# Side-chain replacements in a minibinder for a CBM-cenC domain protein

The target was a CBM-cenC domain-containing protein from Micromonosporaceae.

Target sequence: MKAFITTTLVAALLLSPGSAPADQPAADPSCTGQIHPNPGFERGTDGWEAGPRIVVLGDTTRPARTGRAYATFGGLDVTRSDLLRTTVTVPANCDLTVRFWVRTITTETSRGDYLNVGLAVTGIPPKTRFSLAFDGGPEWRQYSMSTGIAATERIATVSFFASETAGNGATAFDVDNVTFRLS

Starting binder sequence: NREEGERILEELRRVAAEIIANPTEESLNRFQQLIAALADAAKGEQADELNLEVFDLFEEIYDAAKRQ

Computed backbone of the complex, before any changes:
């Protein structure tokens, strides 16, 4: 029971003359905007838990999707694992949509390297998760996930985790423009 | 093959629990070796499924380490 949050919302509504029934998630004006401080990695790893060398600068042959920087995973034919993670606070009565772009550059001809993506929200199992493999293509593609709306404040954790296997060619997964929009 | 992939995943789970309880360089190295063995043993759709299970284990290990 989340009694203190529910009581607070109900008490605020009960102080209003002529209390209306039931359109309780009415915080819509505050459910707006992109809330992550560094969605394009232009501030390096600020706001991100990142392994070494994950955030890099693009160049003319391999440009960032926007700006100068992007996150990169893999691209070496060795066995290793790389992690990029962030948390954001989702206010009560807001939905959070996470959108991100992935470019896949590969010499693989069969599966062996993966980019795993997860969204975990406090109190809501199971987490959303899926994986991308070598066949995503060299053009930036957009993906999205959302938390849904709840009456209580939540913590959302977004994870990118690359798993690479030696001896199968090399696959790089580049990630840019990871946006966190309230609605 | 599927049976070998599943056995390796079960060993990954045991080693993950060991790491969560008491991380050592040896147990971390063993975990990585098992990931490589899993990639050799599991192909196609099984590989995709088992990869997501490994992702869950990595997140559990990472979360436990942050609490300490």
């Amino acid at each position: 029971m989340k009694a203190f949050i529910t009581t607070t919302l109900v008490a605020a509504l009960l102080l209003s003359p002529g209390s209306a029934p039931a359109d309780q998630p009415a915080a819509d004006p505050s459910c707006t905007g992109q809330i992550h401080p560094n969605p394009g990695f232009e501030r390096g790893t600020d706001g991100w838990e990142a392994g070494p060398r994950i955030v890099v600068l693009g160049d003319t042959t391999r440009p960032a999707r926007t700006g100068r920087a992007y996150a990169t995973f893999g691209g070496l034919d060795v066995t290793r694992s790389d992690l990029l993670r962030t948390t954001v606070t989702v206010p009560a009565n807001c939905d959070l949509t996470v959108r991100f772009w992935v470019r896949t550059i590969t010499t693989e001809t069969s599966r062996g390297d993966y980019l795993n993506v997860g969204l975990a929200v406090t109190g809501i199992p199971p987490k959303t998760r899926f994986s991308l493999a070598f066949d995503g293509g060299p053009e930036w593609r957009q993906y999205s996930m959302s938390t849904g709306i709840a009456a209580t404040e939540r913590i959302a954790t977004v994870s990118f985790f690359a798993s690479e296997t030696a001896g199968n060619g090399a696959t790089a997964f580049d990630v840019d423009n990871v946006t966190f929009r309230l609605s | 093959n599927r049976e070998e992939g599943e056995r390796i995943l079960e060993e990954l789970r045991r080693v993950a629990a060991e790491i969560i309880a008491n991380p050592t360089e040896e147990s971390l190295n063993r975990f990585q070796q098992l990931i490589a063995a899993l990639a050799d043993a599991a192909k196609g759709e099984q590989a995709d499924e088992l990869n997501l299970e490994v992702f869950d284990l990595f997140e559990e290990i990472y979360d436990a380490a942050k609490r300490q």

All structures and binding outcomes here were predicted by computer, and none was measured.

## The third helix

With Ala47 to Trp, the binder was predicted to hold the target less firmly than the starting design, which served as the baseline. Ala47, in the binder's third helix, had only grazed the target's Tyr114. Tryptophan lay against Tyr114 and Gly112 and hydrogen-bonded to the Gly112 backbone. These added contacts did not explain the decline, and alanine stayed.

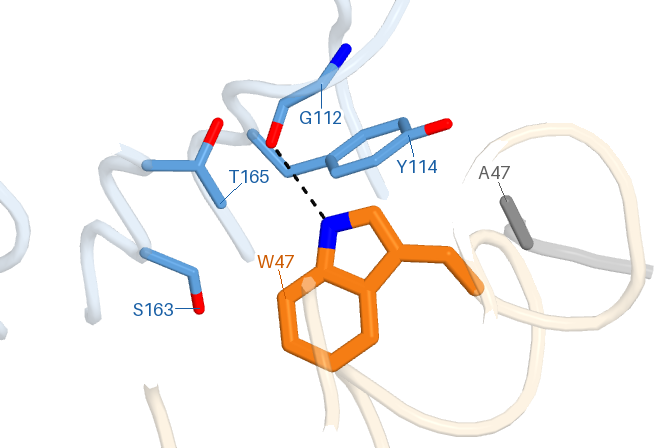
Ala47 to Trp, with the old side chain in gray, the new one in orange and the target's Gly112, Tyr114, Ser163 and Thr165 in blue. Each close-up shows one of several predicted models, with close polar atoms joined by dashes; a bond that most other predictions lack is treated as absent in the text.

For predicted binding, Glu59 to Pro was very harmful. The glutamate had formed salt bridges with the target's Arg85 and Lys127 and a hydrogen bond with Ser159, whereas the proline design could not be placed reliably. Proline removes the charge and tends to disrupt a helix, so either effect could have been responsible.

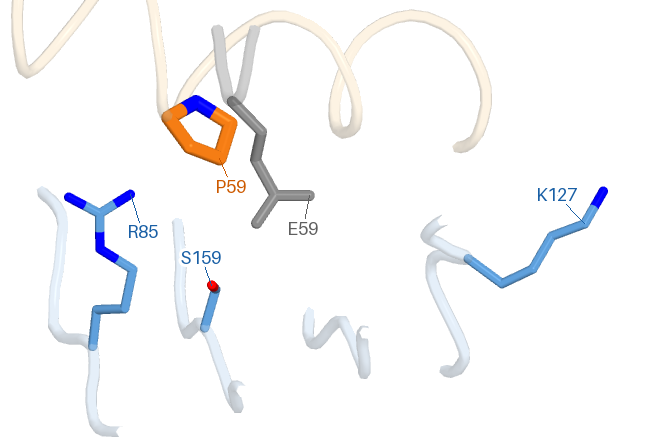
Glu59 to Pro, with the target's Arg85, Lys127 and Ser159.

The next design carried Leu52 to Gln and was modelled as a far looser binder than the baseline. Leucine had rested against the target's Arg129 and Phe130, and with glutamine no dependable arrangement emerged. A polar amide was probably a poor substitute for a hydrophobic group beside an aromatic ring and the carbon chain of an arginine.

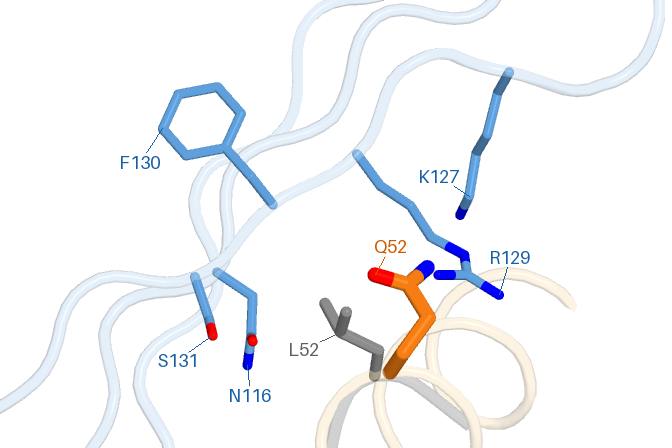
Leu52 to Gln, laid onto the earlier design's pose near the target's Arg129, Phe130 and Ser131.

With Asn51 to Gly, the binder was expected to grip the target much less firmly. Asparagine had leaned on the target's Tyr114 and hydrogen-bonded to Asn116, while the glycine design's position was uncertain. Glycine has no side chain to make those contacts, and its flexibility may also have weakened the helix.

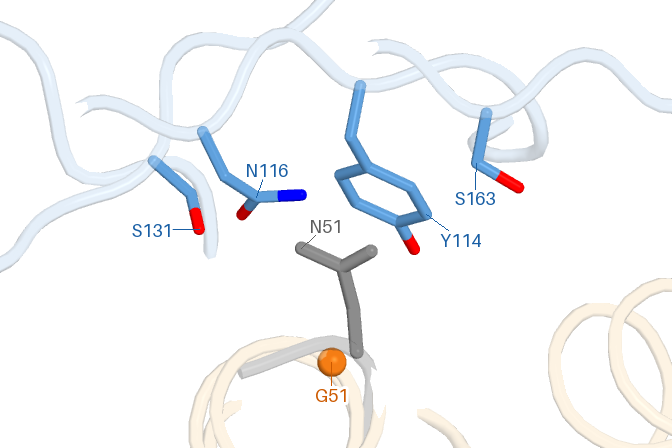
Asn51 to Gly, with the target's Tyr114, Asn116, Ser131 and Ser163.

At the same position, Asn51 to Leu was harmful to computed binding. This design also lacked a trustworthy placement. Leucine is similar in size to asparagine and suits a helix, which may explain why it cost less than glycine, but its side chain cannot hydrogen-bond to the target's Asn116.

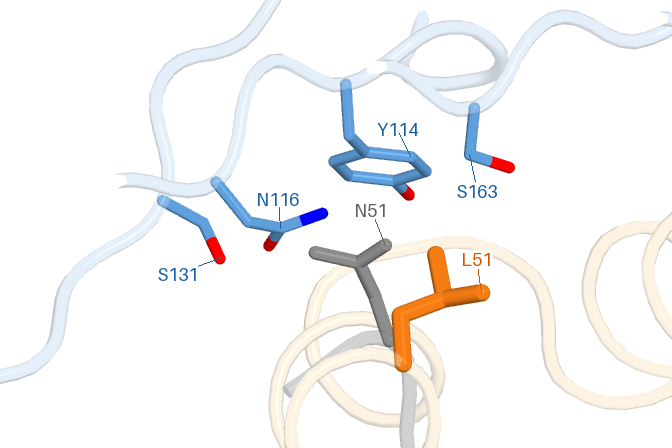
Asn51 to Leu, with the target's Tyr114, Asn116, Ser131 and Ser163.

Asp56 to Glu gave a looser predicted binder than the baseline. Aspartate had formed salt bridges with the target's Lys127 and Arg129, and glutamate lost them, although it still touched Arg129. The binder shifted, so that its Asn51 hydrogen-bonded to the target's Ser131 and Ser163 and its Glu59 paired with Arg129. Since the charge was unchanged, side-chain length seemed to matter here.

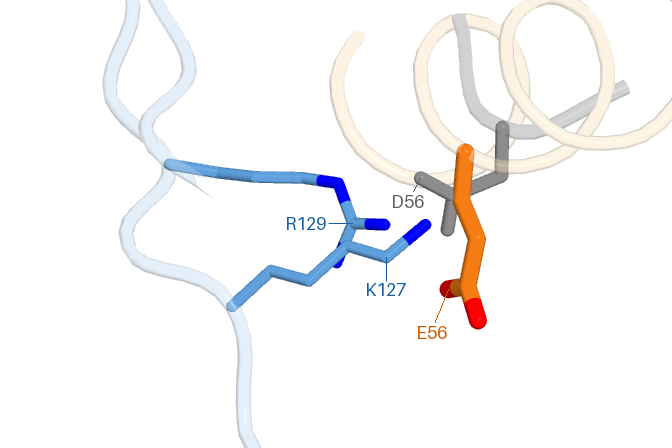
Asp56 to Glu, with the target's Lys127 and Arg129.

## The C-terminal edge

With Ala65 to Leu, the binder was predicted to hold the target far more firmly, and this design became the baseline. Neither side chain, near the end of the third helix, made lasting contact with the target. Elsewhere, the binder's Gln32 came to rest on the target's Arg80, and its Lys66 no longer sat close to the like-charged Arg85. Leucine may have helped indirectly by improving how the binder's helices fitted together, though the contacts did not establish that.

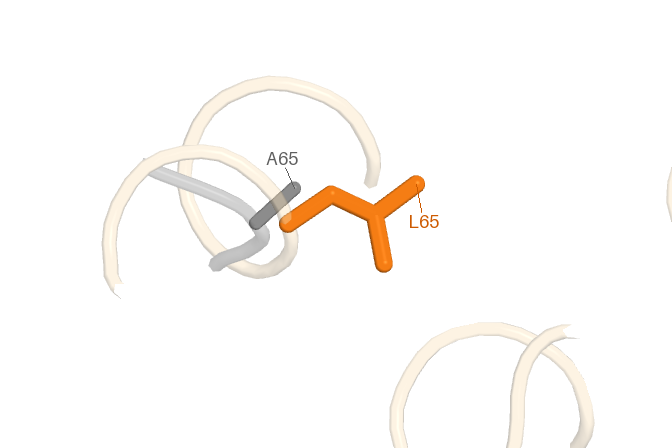
Ala65 to Leu, with no target residue near enough to be drawn.

For modelled binding, adding Lys66 to Leu was very damaging. Lysine had made a salt bridge with the target's Glu49, while leucine only brushed the target's Lys2. The binder moved, separating its Gln32 from Arg80 and breaking the bridge from its Glu59 to Arg85. The charge pair at this end may have helped keep the helix aligned.

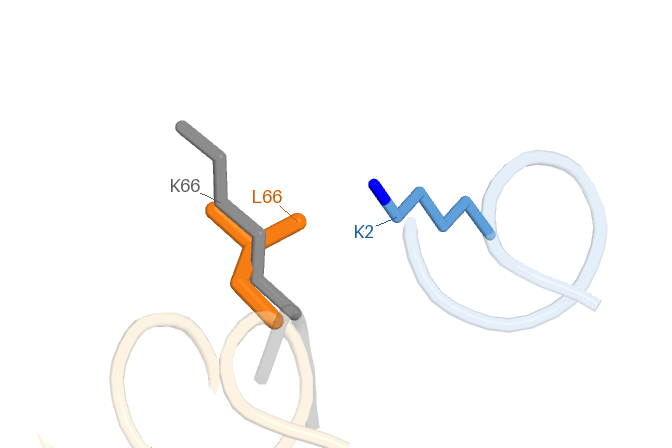
Lys66 to Leu, with the old binder laid onto the new pose beside the target's Lys2.

## The middle of the third helix

The design with Asp56 to Gln was computed to be a far looser binder than the baseline, and it could not be positioned with confidence. Neutral glutamine cannot reproduce aspartate's salt bridges to the target's Lys127 and Arg129. Together with the milder loss from glutamate, this suggested that the site preferred both a negative charge and a short side chain.

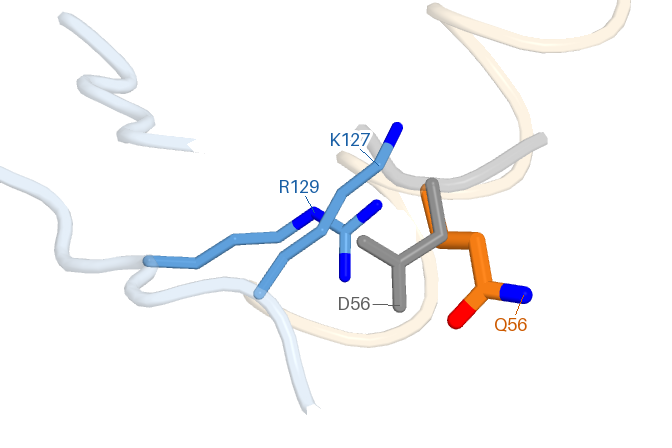
Asp56 to Gln, with the target's Lys127 and Arg129.

With Phe58 to Val, the binder was expected to hold the target more firmly, and Val58 joined Leu65 in the baseline. Phenylalanine had touched the target's Leu83 and Phe161, while valine kept only the contact with Phe161. A smaller hydrophobic group may have fitted more comfortably, but the contacts alone did not account for the gain.

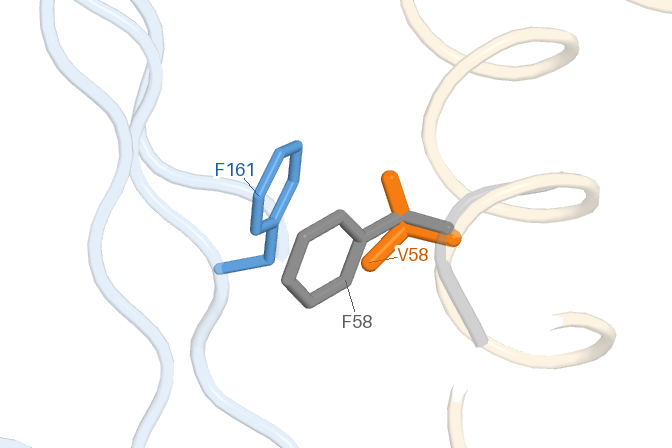
Phe58 to Val, with the old binder laid onto the new pose beside the target's Phe161.

## Across the second and third helices

Asp40 to Arg was beneficial for predicted binding and was carried into the baseline too. Aspartate, in the binder's second helix, had made no persistent contact, whereas arginine lay against Thr165 in a target loop. No new salt bridge appeared, so the longer reach may have mattered more than the reversed charge.

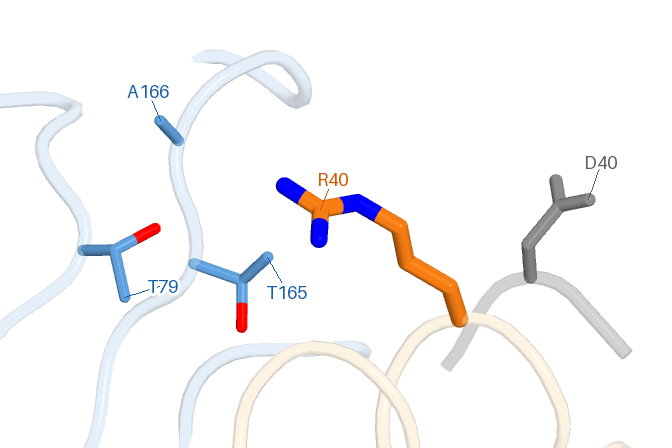
Asp40 to Arg, with the target's Thr79, Thr165 and Ala166.

Asn51 to Gly, tried on this updated baseline, again gave a much looser modelled binder. Glycine lost the contact with the target's Tyr114 and the hydrogen bond to Asn116, which it now scarcely reached. Along the helix, the binder's Asp48 lost its hydrogen bond to Tyr114, Phe55 its contact with Arg129, and Glu59 its salt bridge to Lys127. Asn51 therefore appeared to support its neighbours' interactions as well as its own.

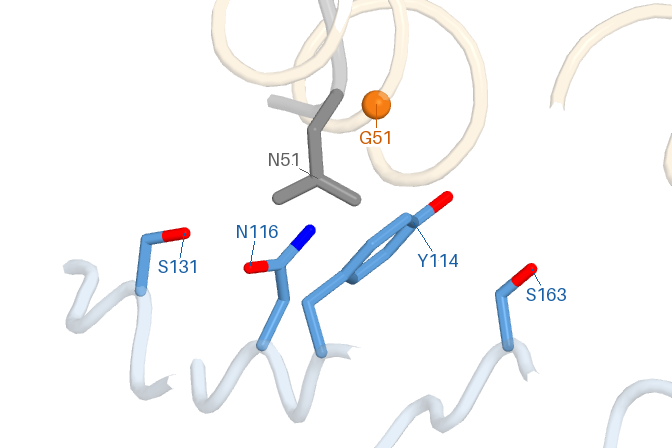
Asn51 to Gly, beside the target's Tyr114, Asn116, Ser131 and Ser163.

With Leu52 to Phe, the binder's predicted hold on the target weakened. The ring kept leucine's contacts with the target's Arg129 and Phe130 and added Ser131, while the binder's Tyr62 settled against Glu49. However, the binder's Asp56 lost its close packing with Arg129. The bulkier group may have disturbed the fit around that arginine.

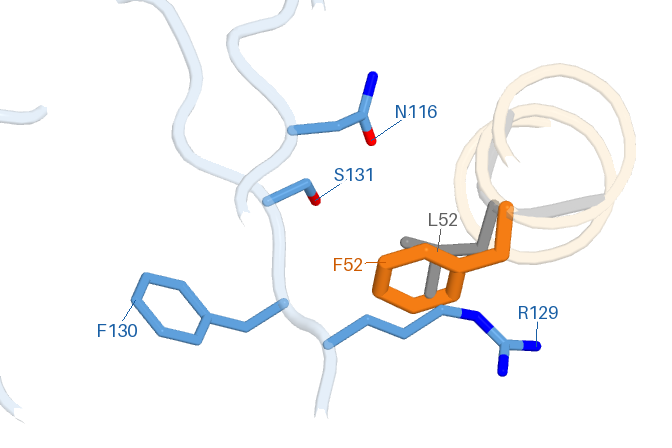
Leu52 to Phe, with the target's Asn116, Arg129, Phe130 and Ser131.

Lys66 to Leu, now in the presence of Val58 and Arg40, was harmful to computed binding, though less so than before. The salt bridge with the target's Glu49 gave way to a glancing touch. Both designs with this replacement lost that bridge, which pointed to the lysine's positive charge as the useful feature.

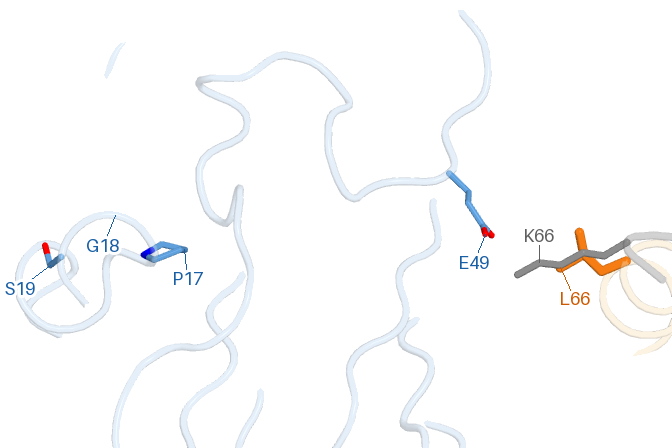
Lys66 to Leu, with the target's Pro17, Gly18, Ser19 and Glu49.

In the second helix, Ile35 to Tyr produced a looser predicted binder than the baseline. Isoleucine had only skimmed the target's Ser81, Phe161 and Ser163. Tyrosine pressed against Phe161 and Ser163 and hydrogen-bonded to the latter, so the contacts offered no clear reason for the loss.

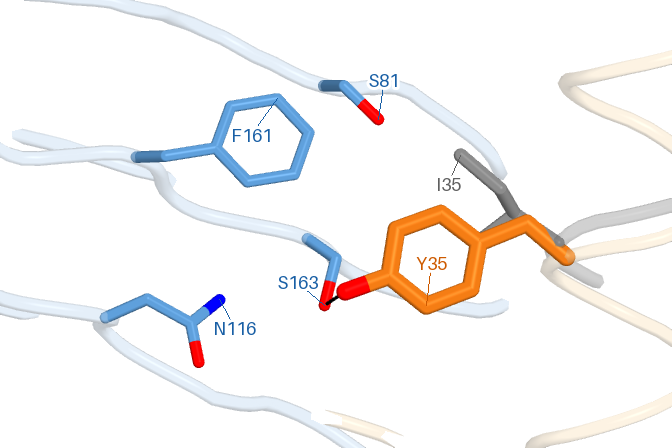
Ile35 to Tyr, with the target's Ser81, Asn116, Phe161 and Ser163.

With Asn51 to Met, the binder was modelled as holding the target less firmly. Methionine still lay against the target's Tyr114 but made no hydrogen bond to Asn116, which the binder's Leu52 now touched. The binder's Asp48 also lost its hydrogen bond to Tyr114, and its Tyr62 parted from Leu15. As with leucine at position 51, hydrophobic bulk seemed to replace only part of what asparagine supplied.

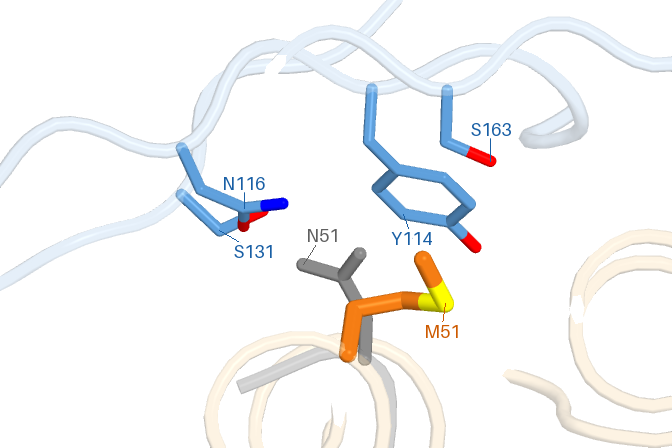
Asn51 to Met, with the target's Tyr114, Asn116, Ser131 and Ser163.

## The whole interface

The best design combined Asp40 to Arg, Phe58 to Val and Ala65 to Leu. It was predicted to bind far better than the starting design, with a confidently modelled interface.

Final binder sequence: NREEGERILEELRRVAAEIIANPTEESLNRFQQLIAALARAAKGEQADELNLEVFDLVEEIYDALKRQ

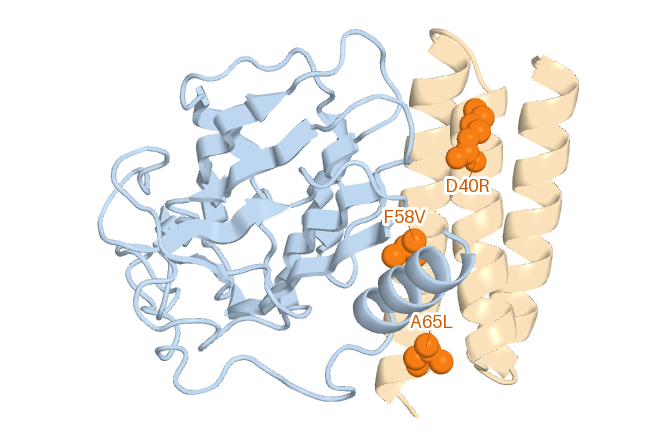
The final complex, with the target in pale blue, the binder in pale orange and the side chains that differ from the start as orange spheres.

The predictions favored a third helix whose charges complemented the target's: a short, acidic Asp56 for Lys127 and Arg129, Glu59 for Arg85 and Lys127, and a basic Lys66 for Glu49. They also favored the hydrogen-bonding amide of Asn51 beside the target's Tyr114 and Asn116, and a medium-sized hydrophobic Leu52 against Arg129 and Phe130. The binder's Asp48, Phe55, Tyr62 and Asp63 made contacts too, as did much of the second helix, including Gln32, but these were never varied.

Around that core, the predictions preferred a compact Val58 against the target's Phe161, a long Arg40 reaching Thr165, and Leu65 despite its lack of direct contact. They disfavored proline at binder position 59, glycine or hydrophobic residues at 51, glutamine at 52, a longer acid at 56, and loss of charge at 56 or 66. Aromatic replacements at 35, 47 and 52 also lowered predicted binding, even though each made more contact with the target.